Client: Here is the target, a bacterial mRNA interferase: MKSKTGIVTPLLRGDVYLVNLDPIVGKEIGKARPAVIIQNDIGNKFSPVTIIAPISSIKEITKPLPIMIHLQKGEGGLKEESFVDCGQIRTIDKEQRLITKFGSLDREKMFDVDKAIKISLALR

And here is the starting design, an 82-residue minibinder: DLRPVGRLARQLARIQRRMRQGQPFAEVQRDLRAWVRAMKRDMDALARRGIITDDQMIKIVRGLEDKQARILAEAQRREAAR

Predicted complex (target, then binder):
Amino acid sequence: MKSKTGIVTPLLRGDVYLVNLDPIVGKEIGKARPAVIIQNDIGNKFSPVTIIAPISSIKEITKPLPIMIHLQKGEGGLKEESFVDCGQIRTIDKEQRLITKFGSLDREKMFDVDKAIKISLALR
Amino acid sequence: DLRPVGRLARQLARIQRRMRQGQPFAEVQRDLRAWVRAMKRDMDALARRGIITDDQMIKIVRGLEDKQARILAEAQRREAAR
């Protein structure tokens, strides 16, 4: 998001945003919720879209899967214990779906997220 | 100060009214996209000023999005019926 009259907040990989994920079909994760940005920063700067992994509160999770990365209270600016669901990654429109930034994940947590994405997508 | 939330809801009501009065689907879509940009700006401002908590933000946004989604779905049905 960029404006001649406003402050520019760069969109960076590892940022945690409130995003609107509706509409969806079936078992896709929907509704407004936190999500972590997983697209590279060249894409984040120049593309009209980005790629996210949605975040679910621990209250919504009964049995976390290996592709879900645990977040402690405070991580990503989130006050609740939660999980990053790397099995539900999604390309979204930046202008229409990104709402506001909650915070960012640190390098160690993003390393865990990277490993979960590799498992989810069968990457080496 | 939650006055921006009331304004956003009233804007959706106006978009819905115009849609029901025959506004073309492309114009409804344009108005809803502009509404989304206004909603993002206003919610970001409330968050940065510390006026609402993250939990309140999520609840407010979900409520507004539900209304927006119902308007879009109705507009799509009216367009398909033409």
């Amino acid at each position: 998001m960029k404006s001649k009259t406003g402050i520019v907040t760069p969109l960076l990989r590892g940022d945690v945003y409130l995003v609107n994920l509706d509409p969806i079909v079936g078992k896709e994760i929907g509704k407004a919720r936190p999500a972590v940005i997983i697209q590279n920063d060249i894409g984040n700067k120049f593309s009209p879209v980005t790629i996210i992994a949605p975040i679910s509160s621990i209250k919504e999770i009964t049995k976390p899967l290996p592709i879900m990365i645990h977040l402690q209270k405070g991580e990503g600016g989130l006050k609740e214990e939660s999980f990053v669901d790397c099995g539900q990654i999604r390309t979204i429109d930046k202008e229409q779906r990104l709402i506001t930034k909650f915070g960012s994940l640190d390098r160690e947590k993003m390393f865990d997220v990277d490993k979960a994405i590799k498992i989810s997508l069968a990457l080496r | 100060d939650l006055r921006p939330v009331g304004r956003l809801a009233r804007q959706l009501a106006r978009i819905q009214r115009r849609m029901r009065q025959g506004q073309p689907f492309a114009e409804v879509q344009r108005d809803l996209r502009a509404w989304v940009r206004a909603m993002k700006r206003d919610m970001d401002a409330l968050a940065r000023r510390g006026i609402i908590t993250d939990d309140q933000m999520i609840k407010i946004v979900r409520g507004l999005e539900d209304k927006q989604a119902r308007i879009l779905a109705e507009a799509q049905r009216r367009e398909a019926a033409r």

How does it sit?

Consultant: It uses its second and third helices. Helix 2 lies along target residues K94 to T100, while helix 3 covers strand residues L18, N20, A32 and F102 of the target. The structures are computed, and every statement about binding comes from a prediction rather than a measurement.

Client: Take that design as the reference until a variant beats it. On helix 2, binder R33 touches target Q96, and M39 rests against target I99. What does R33N/M39F do?

Consultant: It is predicted to weaken binding greatly. No reliable bound arrangement emerges, and this pair alone cannot show which substitution is responsible.

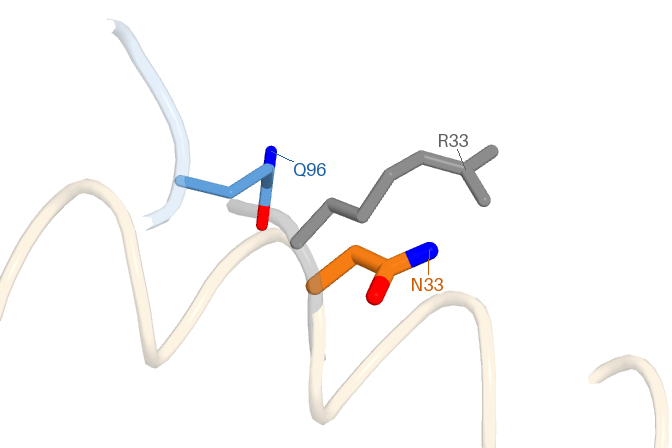
R33N is shown near target Q96, with the old side chain gray, the new one orange and the target blue. Here and below, any dashes link polar atoms that lie close in one sampled model; the description keeps to bonds found in a majority of the models.

Client: And M39F alone, at the contact with target I99?

Consultant: Predicted binding is again much weaker, with no dependable placement. M39F is therefore enough to do the damage, perhaps because a rigid ring cannot fit where flexible methionine does.

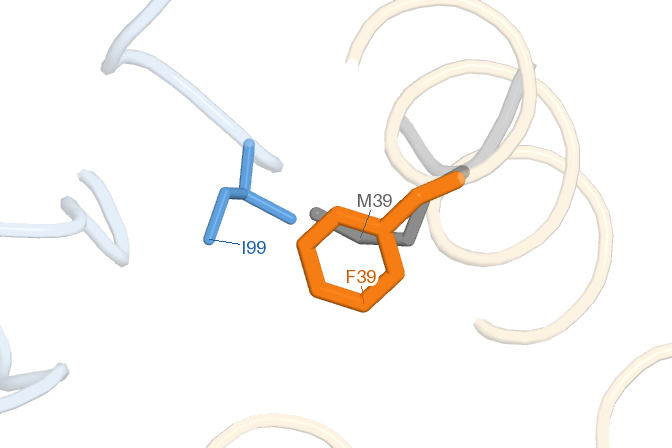
M39F is shown beside target I99.

Client: On helix 3, R62 touches target K31 and A32 and hydrogen-bonds to the A32 backbone, but sits near the target's positively charged R33. What about R62A?

Consultant: That is predicted to weaken binding sharply, leaving the binder's position uncertain. The arginine's contacts probably outweigh any charge repulsion.

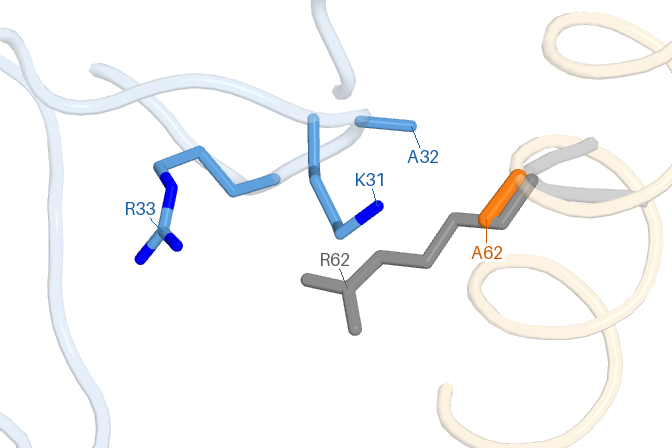
R62A appears with target K31, A32 and R33.

Client: Binder I58 lies against target L18 and F102. How does I58W fare?

Consultant: Binding is expected to be far weaker, and the variant has no convincing docked position. Tryptophan keeps the hydrophobic character but may be too bulky for this patch.

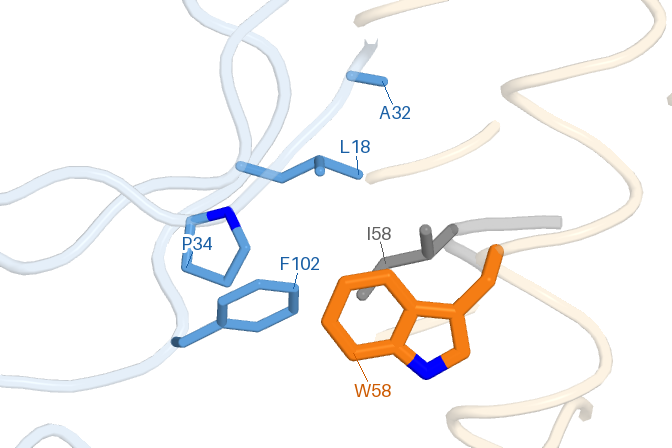
I58W is laid onto the reference pose near target L18, A32, P34 and F102.

Client: Back on helix 2, V36 touches target Q96. What happens with V36Y?

Consultant: Predicted binding is about unchanged, so the reference stays. The tyrosine reaches target N20 and hydrogen-bonds to it, while binder R33 and R37 lose packing against target Q96 and E95. Gains and losses seem to cancel.

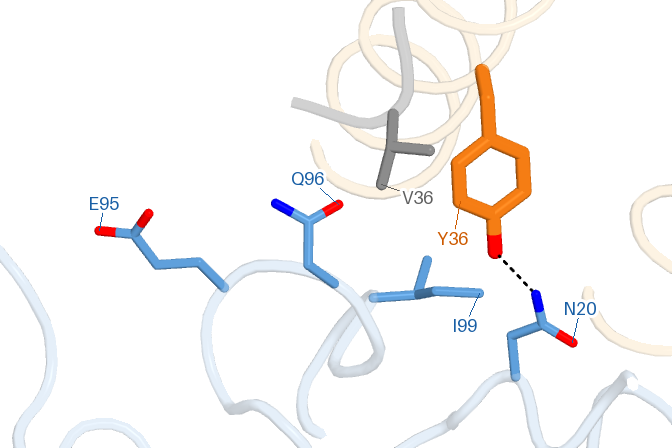
V36Y is shown with target N20, E95, Q96 and I99.

Client: Binder V61 contacts target L18, A32 and I99, and neighbouring R62 holds the target's A32 backbone. What of V61F/R62W?

Consultant: Together they are predicted to weaken binding severely, and no trustworthy complex results. Two large rings may crowd the surface, and the arginine is gone too, but their effects cannot be separated.

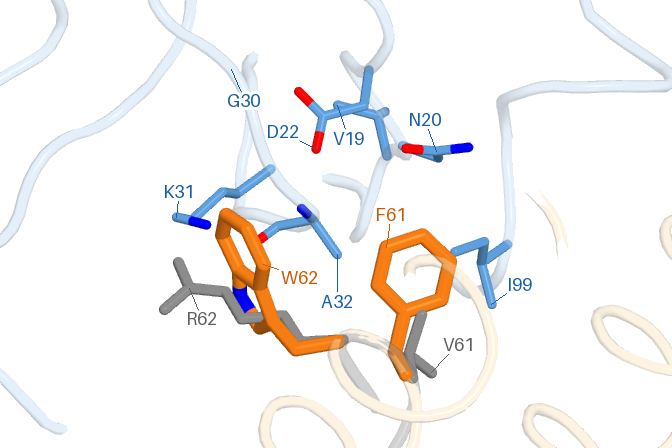
V61F/R62W is overlaid on the reference pose near target N20, K31, A32 and I99.

Client: Binder D54, on helix 3, touches target F102. What does D54Q do?

Consultant: It is predicted to strengthen binding greatly, and this variant becomes the reference. The glutamine keeps the F102 contact, lies against target L78 and K79, and hydrogen-bonds to the backbone of target G77 and K79. It is longer than aspartate and can donate hydrogen bonds as well as accept them, which likely suits this loop's backbone.

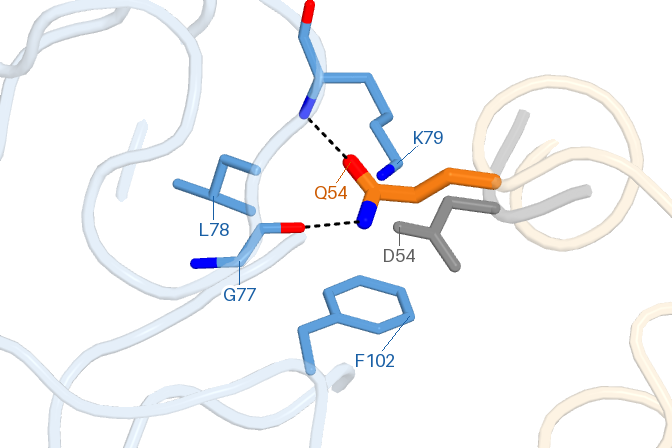
D54Q appears with target G77, L78, K79 and F102.

Client: With Q54 in place, what about V36F, where valine meets target Q96?

Consultant: The prediction is weaker binding. The binder adopts a different pose, in which the phenylalanine has no lasting target contact. It lacks the hydroxyl with which tyrosine can bond to target N20, a possible explanation, although the two variants also differ at position 54.

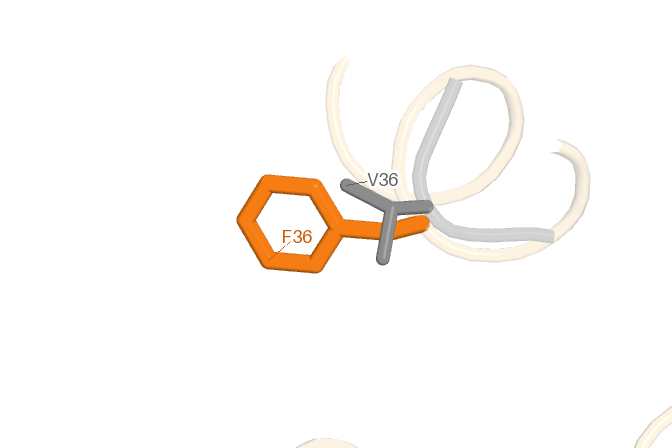
V36F is shown with the earlier binder laid onto the new pose and no target residue close enough to draw.

Client: On helix 3, E65 touches target N20 and hydrogen-bonds to it. How does E65L compare?

Consultant: A large strengthening of binding is predicted, so the reference now carries D54Q/E65L. Leucine rests against N20 without the hydrogen bond, and binder I58 regains contact with target L18 and F102. Covering this surface with an uncharged, helix-favoring side chain may cost less than stripping water from a carboxylate.

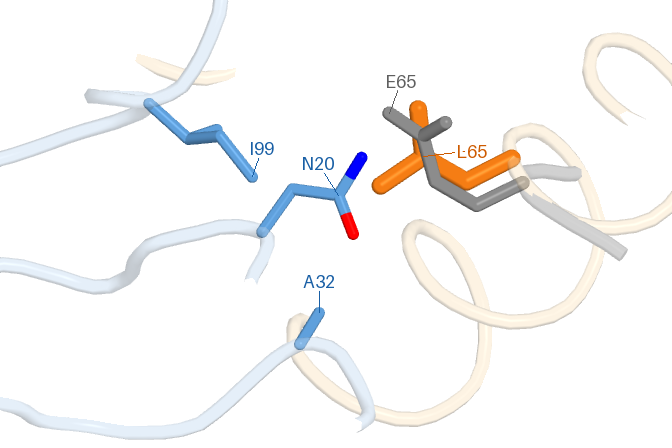
E65L is shown near target N20, A32 and I99.

Client: Binder K40 hydrogen-bonds to the backbone of target K94, E95 and L98, and binder R33 touches target Q96. What does R33Q/K40F give?

Consultant: This pair is predicted to weaken binding. Q33 makes no persistent contact, and F40 lies along target Q96 to I99 without those hydrogen bonds. A ring cannot replace lysine's amino group among backbone carbonyls, which plausibly matters, though neither substitution is isolated.

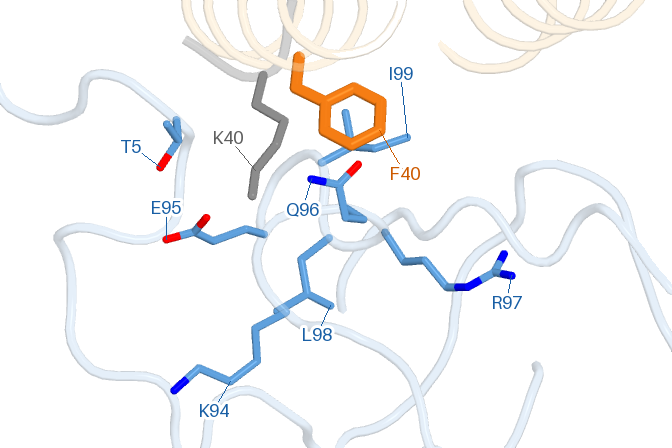
K40F appears beside the target stretch from K94 to I99.

Client: On helix 2, D44 hydrogen-bonds to target T100. And D44N?

Consultant: It leaves predicted binding essentially level and is not carried forward. Asparagine keeps the T100 bond and adds another to the target's I99 backbone, while binder M43 loses touch with I99. The negative charge seems dispensable here.

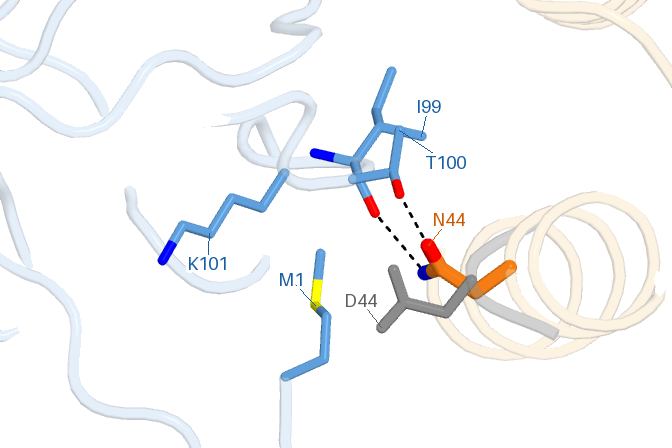
D44N is shown with target M1, I99, T100 and K101.

Client: Binder R62 still touches target K31 and bonds to the A32 backbone. What does R62A do in the present reference?

Consultant: Here it is predicted to weaken binding, though less drastically than in the starting design. The binder stays docked, with alanine only grazing target A32. Binder Q54 and L65 may help the interface survive the loss of arginine's reach and hydrogen bond.

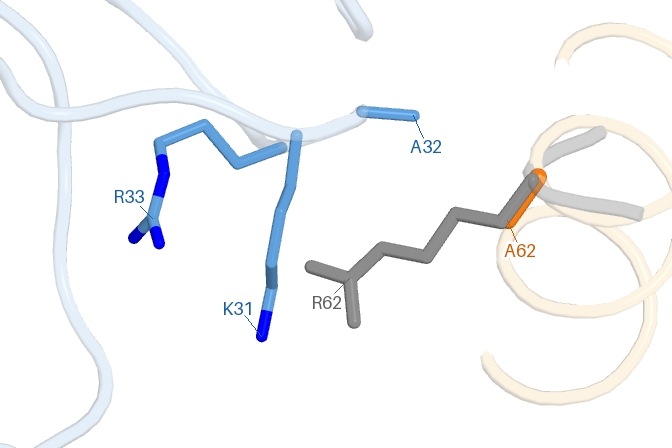
R62A is shown beside target K31, A32 and R33.

Client: Binder M39 meets target I99, and L65 meets target N20. What about M39K/L65D?

Consultant: Much weaker binding is predicted. The pose shifts, K39 has no stable target partner, D65 only brushes target N20 and A32, and helix 2 loses packing against target E95 and Q96. Putting charges at two nonpolar contacts is a likely cause, with the share of each unknown.

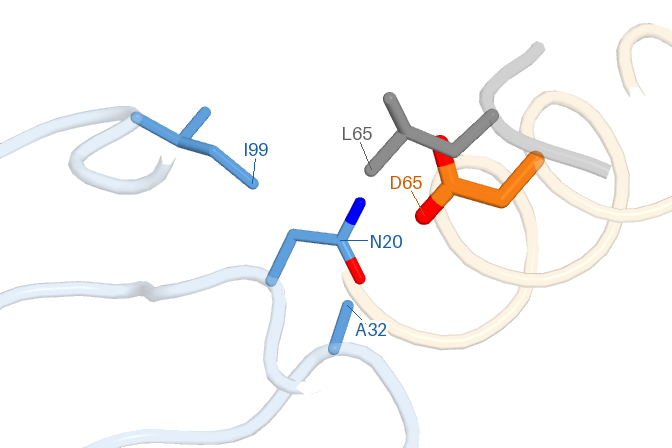
L65D appears near target N20, A32 and I99.

Client: Binder V61 now sits against target L18 and I99. How does V61L do?

Consultant: It is expected to weaken binding. Leucine touches the same residues, but binder K40 loses contact with target I99, and binder I58 with target F102. The larger side chain may push its neighbours away from the surface.

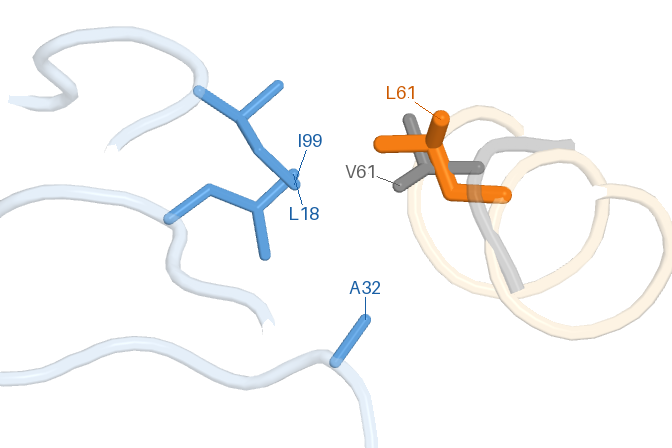
V61L is shown with target L18, A32 and I99.

Client: What about D44Y/L65I, replacing the aspartate bonded to target T100 and the leucine against target N20?

Consultant: Modelled binding weakens. Isoleucine keeps the N20 contact, but tyrosine hardly meets T100 and forms no hydrogen bond with it. That loss may contribute, as may isoleucine's poorer fit in a helix.

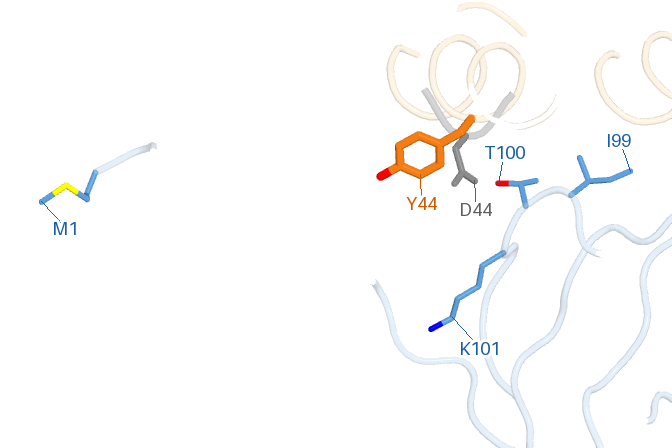
D44Y appears beside target M1, I99, T100 and K101.

Client: Binder V36 touches target Q96, whereas A38 has no regular target contact. What does V36R/A38D do?

Consultant: The combination is predicted to weaken binding. R36 hydrogen-bonds to the backbone of target E95 and Q96, and D38 stays out of contact, but binder R37 loses its salt bridge to E95. The new arginine may displace its neighbour, or the aspartate may unsettle the helix.

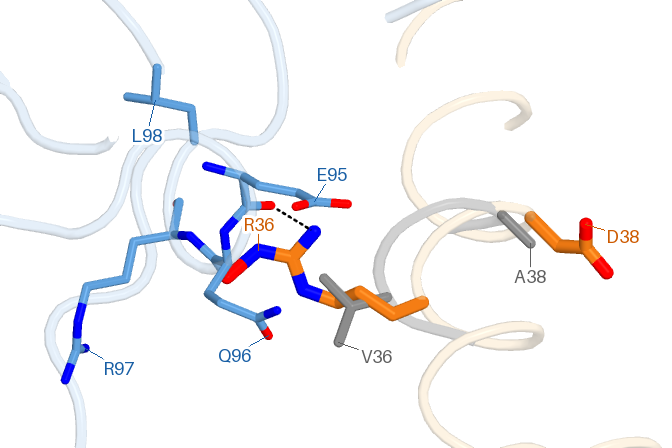
V36R/A38D is shown near target E95, Q96, R97 and L98.

Client: Binder D44 bonds to target T100, which binder A47 only skims. How about D44T/A47L?

Consultant: This variant is predicted to strengthen binding and becomes the reference. Threonine preserves the T100 hydrogen bond, and leucine reaches target F102, although binder M39 leaves target I99 and K40 loses its bond to target K94. Added hydrophobic contact with the F102 ring is a plausible reason, but neither substitution can be credited alone.

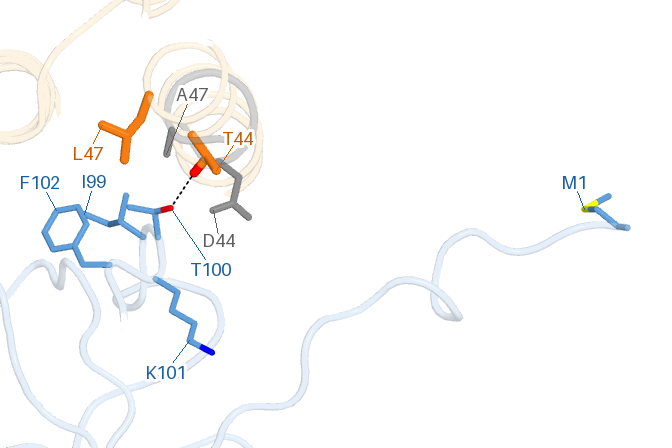
D44T/A47L appears with target I99, T100, K101 and F102.

Client: Which design is best overall?

Consultant: The one carrying D44T/A47L/D54Q/E65L, which is predicted to bind far more strongly than the start, with a confidently modelled interface. Its sequence is: DLRPVGRLARQLARIQRRMRQGQPFAEVQRDLRAWVRAMKRDMTALLRRGIITQDQMIKIVRGLLDKQARILAEAQRREAAR

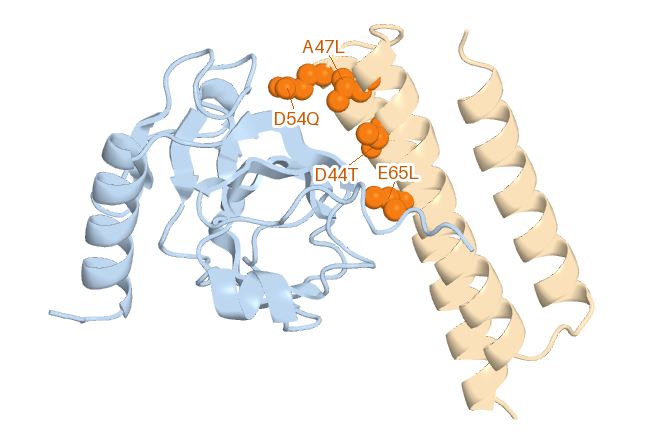
The whole complex shows the target in pale blue and the binder in pale orange, with D44T/A47L/D54Q/E65L as orange spheres.

Client: So what does this target want from a binder?

Consultant: On helix 3, the predictions favor glutamine at 54, bonding to the backbone of target G77 and K79, and leucine at 65 against target N20. Between them, they favor modest hydrophobic side chains, I58 and V61, over target F102 and L18, and an arginine at 62 that reaches the target's A32 backbone.

On helix 2, they favor a small hydrogen-bonding residue at 44 for target T100, with threonine there and leucine at 47 the best combination seen. The favored design also keeps K40 on the backbone of target E95 and L98, and the salt bridge from R37 to E95, though the evidence for these comes from paired substitutions.

The predictions disfavor phenylalanine at 36 or 39, extra bulk at 58 or 61, and trimming 62 to alanine, as well as charges placed at 39 and 65 together. New hydrogen bonds alone are no guarantee: the variants adding them at 36 or 44 show no predicted gain, and each gives up contacts elsewhere.